Q: What is the target?

A: A glutaredoxin domain-containing protein from Actinomycetota. The site is a helix and a neighboring strand, with the loops beside them.

Q: Here is the target sequence: MSEVIFYGADWCSDCRRSKAQLNELGVKYELRDVEKEPEFAIQSELVAGRKNIPVILFEDGKFLVEPSNIQLADALRERGLIA

And the starting nanobody: QVQLQESGGGLVQAGGSLRLSCAASERSLIILDAGWFRQGPGKEREFAAAILESGDGTYYADSVKGRFTISRDNDKNTVYLQMNSLKPDDTAVYYCAAQVIDPGKSRDDGPGAFYWGQGTQVTVSS

Co-folded model of the target and the binder:
């Protein structure tokens, strides 16, 4: 059950920040490492229309690219994933 | 409300072919980068094929490479997936997914608008 899909890489500081936020908030996500699996890099670019990461994709098809902590929290709250 | 609509699914015997189509629900909408994903029974949705405007390339999952061909017709604003040499393991709901823009209207101006179709069932019998 992948309500949140996270495209990112370990070297990416924005990816580490957004993952830390998801972990702190207790939100489950499926990590798709774009460096370890080349197909995930293709998928991330397909979703976002550009190569920037992280890309966070929700079940309703909306996504965020390099979101601030406020933007990510708002998107999670809108979807009932946090209070 | 933007929708992508798939067509062309159905029941086919192993070894057969199908062509899936994906179009935006409104004629004013433009499909940019597009792809096909599939979800087999009891499995998670997985990538099958993509056609990216940036980079002018097509990409395929290893499981479909050589058998599936993604293409687009810009005059019809439609994306296709030609599926040849179908196997029972190809049985899945196939979803079109794409970046879609409305150059004249945008209510949701966030960093992106990526949409999924409702899915079309492909069933390959042995």

How do they meet?

A: Numbering runs sequentially along each chain. The binder's Phe37, Phe47, Leu52 and Tyr59 lie against the target helix around Ile42 and Leu46, and its Ser54 hydrogen-bonds to target Glu45. In CDR3, Gln99 bonds to the backbone of target Val47, while Phe114 rests on target Leu46, Val47 and Leu57. All structures and binding effects here come from computation, not measurement.

Q: Each candidate alters the template, the best binder so far. What does Gly35Trp in CDR1 do?

A: It is predicted to be deleterious. Glycine only grazes target Leu46, and with tryptophan no reliable pose emerges, perhaps for lack of room.

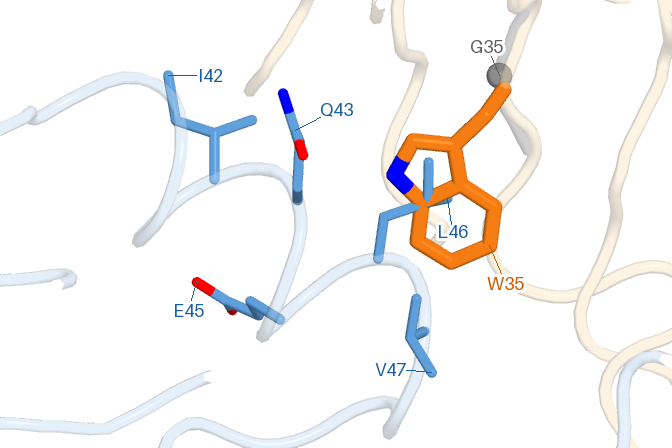
Gly35Trp overlaid on the template's pose near target Ile42 and Leu46, with the old side chain gray, the new orange and target residues blue. Dashes in these pictures mark polar contacts in a single prediction; some don't hold up in repeat predictions, and the text doesn't count them.

Q: And Gly110Asp in CDR3?

A: This is predicted to stabilize the complex. Glycine has no lasting contact, whereas the negative aspartate forms a salt bridge with target Lys62. The candidate becomes the template.

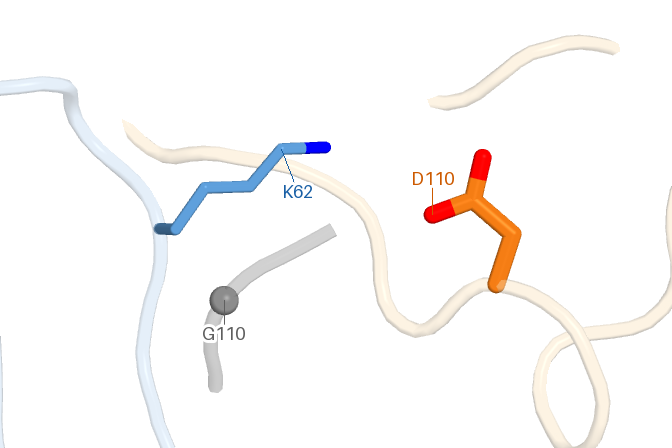
Gly110Asp and target Lys62, with the old binder overlaid on the new pose.

Q: What about Gly35Ala with Tyr59Gln in CDR2?

A: The pair is predicted to be highly damaging. Gly35 brushes target Leu46, and Tyr59 brushes target Ile42 and Glu45. The candidate has no dependable pose, and neither substitution can be blamed individually.

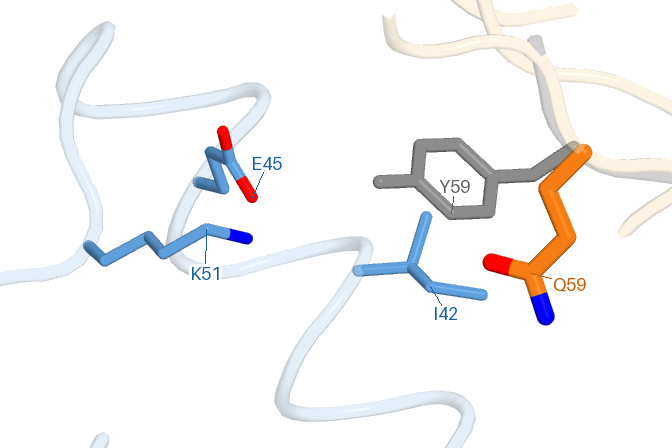
Tyr59Gln overlaid on the template's pose near target Ile42, Glu45 and Lys51.

Q: How does Asp33Ser in CDR1 fare with Gly112Arg in CDR3?

A: The candidate is predicted to bind better, and both substitutions are kept. Serine eases a charged group away from hydrophobic target Leu46. Arg112 packs against target Phe63 and makes a backbone hydrogen bond with Lys62, residues that glycine hardly reached. Binder Lys105 and Asp110 also gain backbone bonds with Lys62, although the Asp110 salt bridge and binder Ala113's packing on target Gly61 are lost. Either substitution, or both, could be responsible.

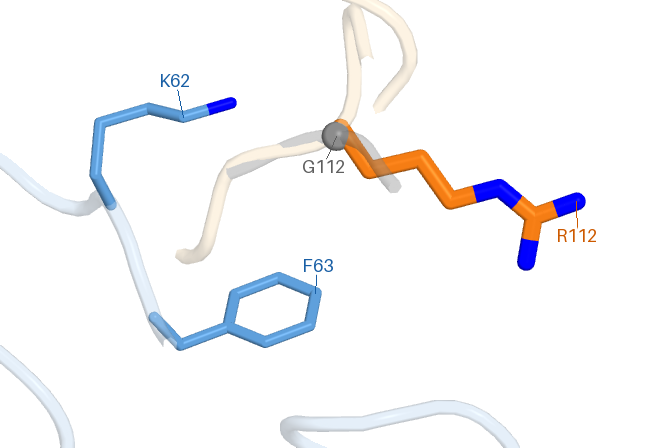
Gly112Arg beside target Lys62 and Phe63.

Q: What happens with Phe114Ile?

A: It is predicted to destabilize the complex severely. Phe114 covers target Leu46, Val47 and Leu57, and its backbone bonds to that of target Gly61. Isoleucine yields no credible pose, suggesting that a shorter, branched side chain cannot replace the flat ring.

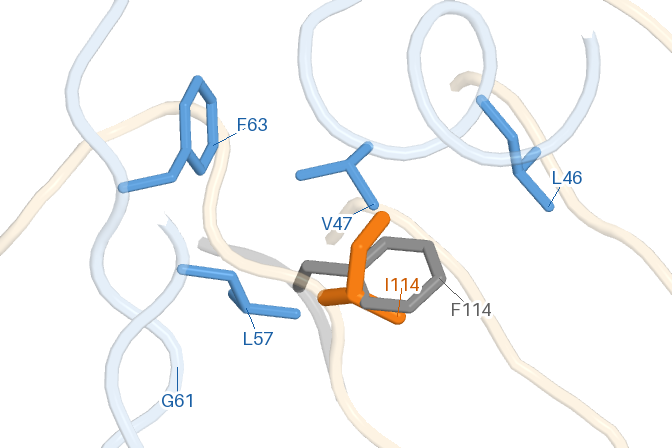
Phe114Ile overlaid on the template's pose near target Leu46, Val47 and Leu57.

Q: And Arg107Asp in CDR3 with Phe114Leu?

A: This candidate is far less likely to bind, by the model. It reverses the charge of a residue that forms a salt bridge with target Glu78, and removes the ring from the hydrophobic patch. Either could account for the lack of a settled pose.

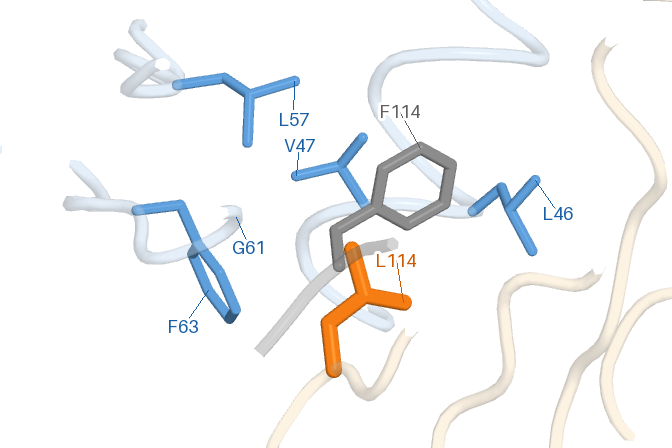
Phe114Leu near target Leu46, Val47 and Leu57.

Q: What of Arg112Lys with Phe114Val?

A: Together they are predicted to be strongly deleterious, with no trustworthy pose. Lysine keeps the charge but lacks arginine's flat end group, which may suit target Phe63. Valine offers the hydrophobic patch much less surface. Their effects cannot be separated.

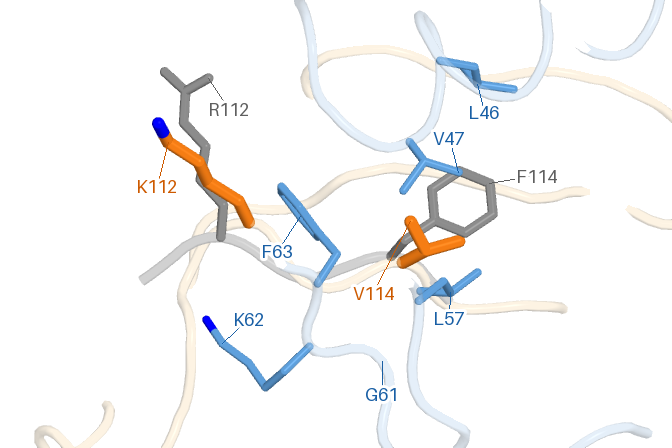
Phe114Val and Arg112Lys overlaid on the template's pose near target Leu46, Lys62 and Phe63.

Q: Arg112Ser?

A: It is predicted to bind worse. Serine keeps the backbone bond with target Lys62 but no longer packs on Phe63, and binder Lys105 loses its bond with Lys62. The arginine side chain therefore seems to contribute in its own right.

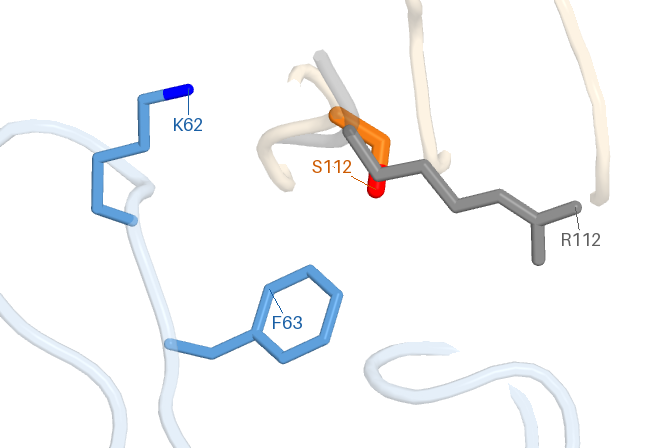
Arg112Ser beside target Lys62 and Phe63.

Q: What does Ala113Gly do?

A: It is predicted to destabilize the complex. Both residues touch the target only lightly, yet binder Lys105 and Asp110 lose their backbone bonds with target Lys62, and binder Gln99 comes off target Phe63. Glycine's flexibility may loosen CDR3.

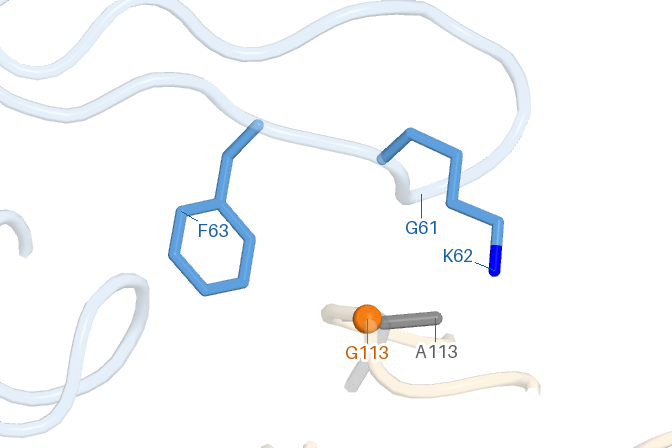
Ala113Gly near target Gly61, Lys62 and Phe63.

Q: And Arg107Tyr?

A: This is predicted to be neutral, so the template stands. Tyrosine gives up the salt bridge with target Glu78 but still packs against it, and adds a hydrogen bond to target Asp60. The exchange appears about even.

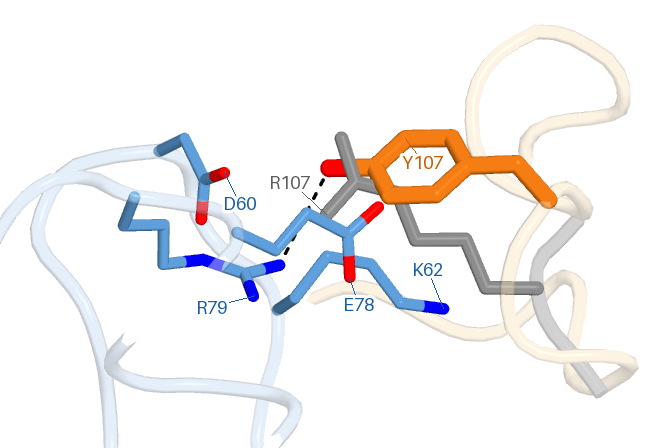
Arg107Tyr near target Asp60 and Glu78.

Q: How about Tyr115His in CDR3?

A: It is predicted to be very damaging. Tyrosine lies against target Gly61, where the absence of a side chain lets a ring approach closely. The smaller, more polar histidine makes no stable contact, the pose shifts, and binder Lys105 and Arg112 lose their backbone bonds with target Lys62.

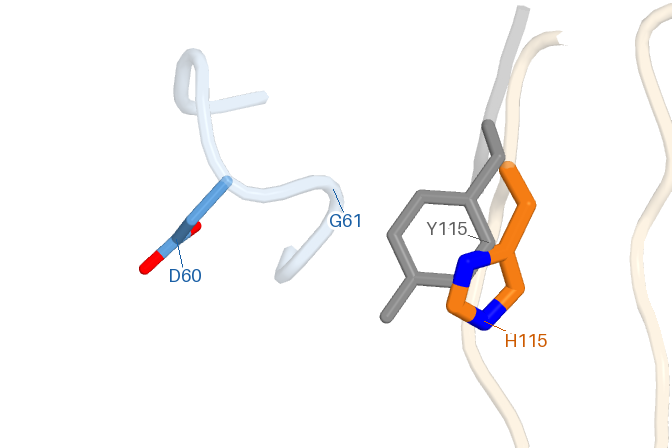
Tyr115His beside target Asp60 and Gly61.

Q: Gln99Ile?

A: The candidate is predicted to bind much worse. Glutamine's amide hydrogen-bonds to the backbone of target Val47 and Ala48. Isoleucine retains the packing on target Phe63 but cannot make those bonds, which probably explains the drop.

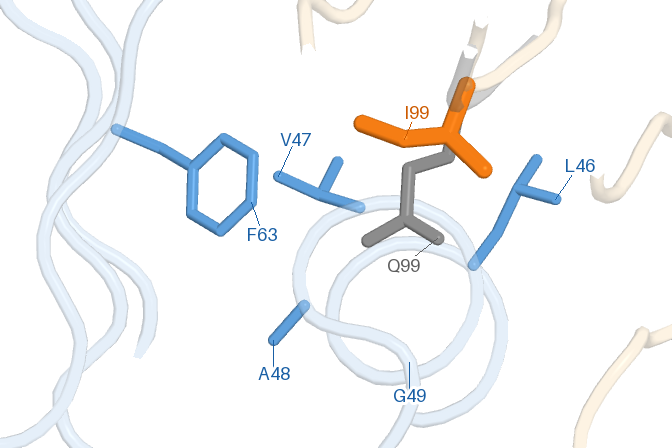
Gln99Ile near target Val47, Ala48 and Phe63.

Q: What about Ala50Tyr in CDR2?

A: By the model, binding becomes far less likely. Alanine just reaches target Ile42, and tyrosine gives no convincing pose, possibly because it crowds the helix.

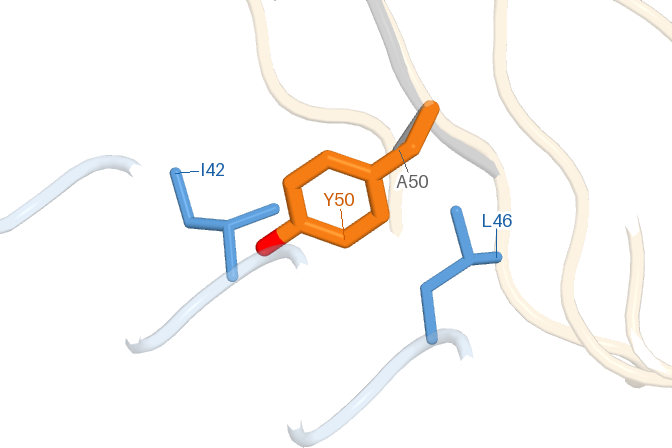
Ala50Tyr overlaid on the template's pose near target Ile42 and Leu46.

Q: And Ser33Trp?

A: It is predicted to be strongly deleterious. Serine skims target Leu46, while tryptophan leaves the pose unresolved. The space may hold aspartate or serine but not a double ring.

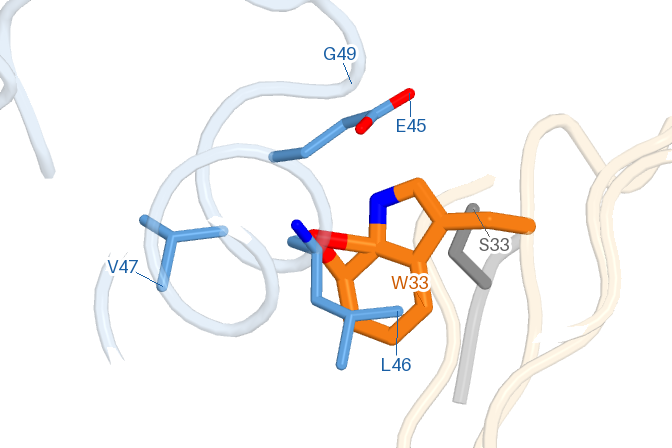
Ser33Trp near target Glu45, Leu46 and Val47.

Q: What does Gly35Phe do?

A: It is predicted to destabilize the complex greatly. Glycine's slight contact with target Leu46 again gives way to an uncertain pose. Every candidate with a side chain here fares worse, which suggests a tight fit, although alanine appears only in a pair.

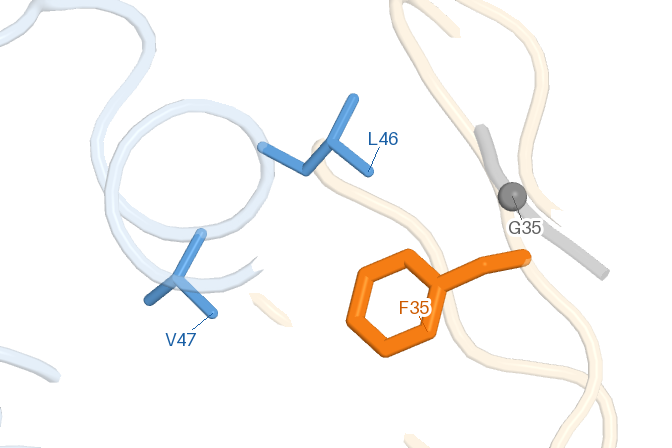
Gly35Phe beside target Leu46 and Val47.

Q: How does Phe114Trp fare?

A: It is predicted to bind worse. Tryptophan preserves the packing on target Leu46, Val47 and Leu57 and the bond with Gly61. Binder Ala50 even gains packing on target Leu46, and binder Lys105 a bond to the backbone of target Asp60. The contacts do not explain the decline.

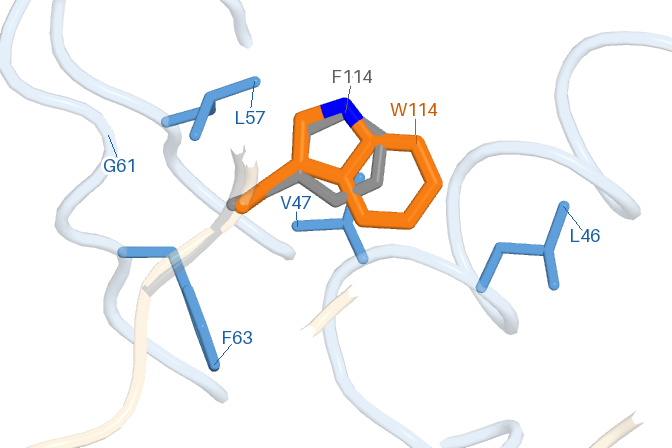
Phe114Trp near target Leu46, Val47 and Leu57.

Q: And Lys105Leu in CDR3?

A: It is predicted to be advantageous and joins the template. Leucine still packs against target Lys62, though the backbone bond is lost. Removing a positive charge beside that lysine may outweigh the loss.

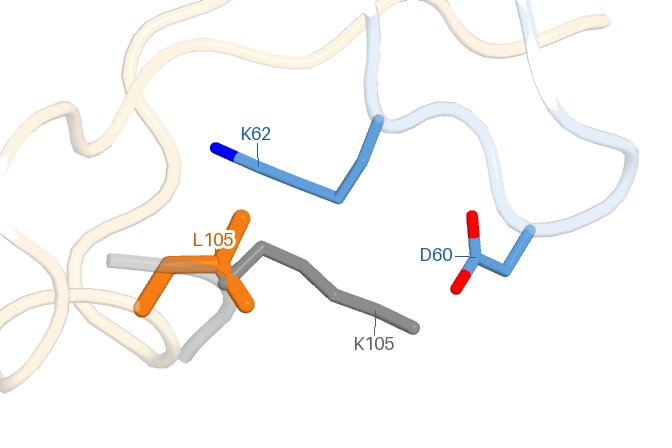
Lys105Leu beside target Asp60 and Lys62.

Q: What about Gly57Lys in CDR2?

A: This is predicted to be beneficial and is carried forward. Where glycine has no persistent contact, lysine forms a salt bridge with target Glu45, and binder Tyr59 now packs against and hydrogen-bonds to that glutamate. These gains apparently outweigh the like charge of nearby target Lys51.

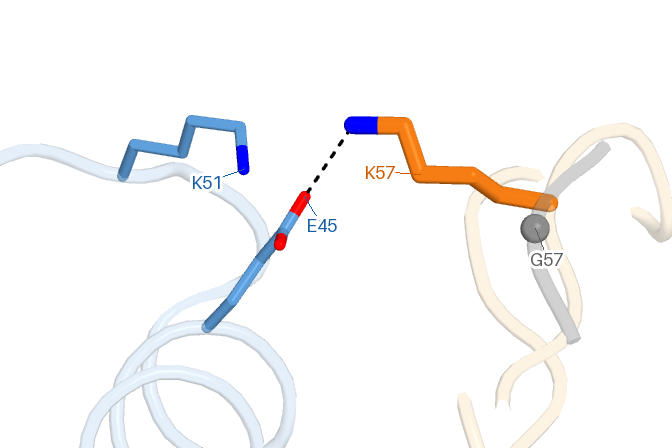
Gly57Lys near target Glu45 and Lys51.

Q: And Asp110Ile with Phe114Trp?

A: The pair is predicted to be severely damaging. The template's Asp110 has a backbone bond with target Lys62 and its Phe114 covers the hydrophobic patch, but the candidate has no reliable pose. Tryptophan alone keeps its pose on an earlier template, so isoleucine may add to the harm.

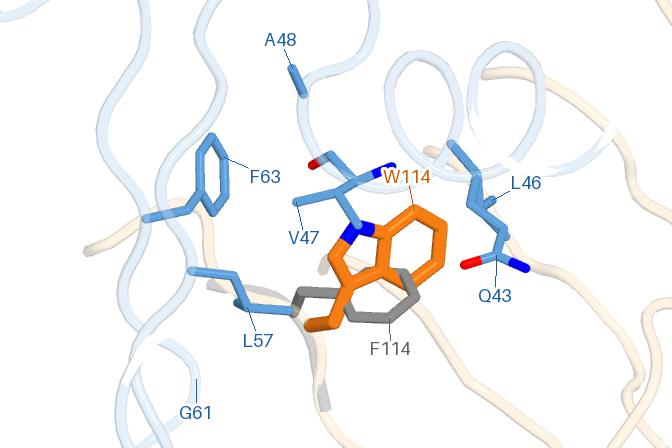
Phe114Trp overlaid on the template's pose near target Leu46, Val47 and Leu57.

Q: Which design is best overall?

A: The one carrying Asp33Ser, Gly57Lys, Lys105Leu, Gly110Asp and Gly112Arg, which is predicted to bind far better than the start, with a confidently modelled interface. Its sequence is: QVQLQESGGGLVQAGGSLRLSCAASERSLIILSAGWFRQGPGKEREFAAAILESGDKTYYADSVKGRFTISRDNDKNTVYLQMNSLKPDDTAVYYCAAQVIDPGLSRDDDPRAFYWGQGTQVTVSS

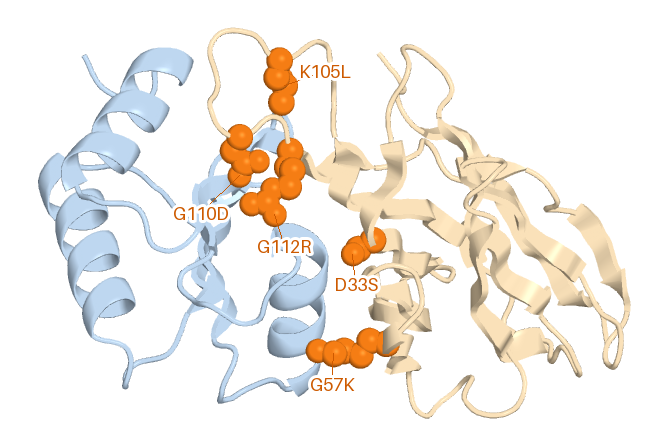
The final complex, with the target pale blue, the binder pale orange and side chains that differ from the start as orange spheres.

Q: What does this target want from a binder?

A: The predictions favor hydrophobic cover for the target's helix, supplied by binder Phe37, Phe47, Leu52 and Tyr59, and phenylalanine at binder position 114 against target Leu46, Val47 and Leu57. They favor binder Gln99 bonding to the backbone of target Val47 and Ala48, Arg112 against target Phe63, Tyr115 against target Gly61, and Ala113 apparently steadying the loop.

Around that core, they favor lysine at binder position 57 facing target Glu45. Near target Lys62 they prefer leucine to lysine at 105, and aspartate at 110, although in the final design binder Asp108 makes the salt bridge and Asp110 a backbone bond. They disfavor bulky rings at binder positions 33, 35 and 50, glycine at 113, loss of the amide at 99, and every replacement tried for Phe114.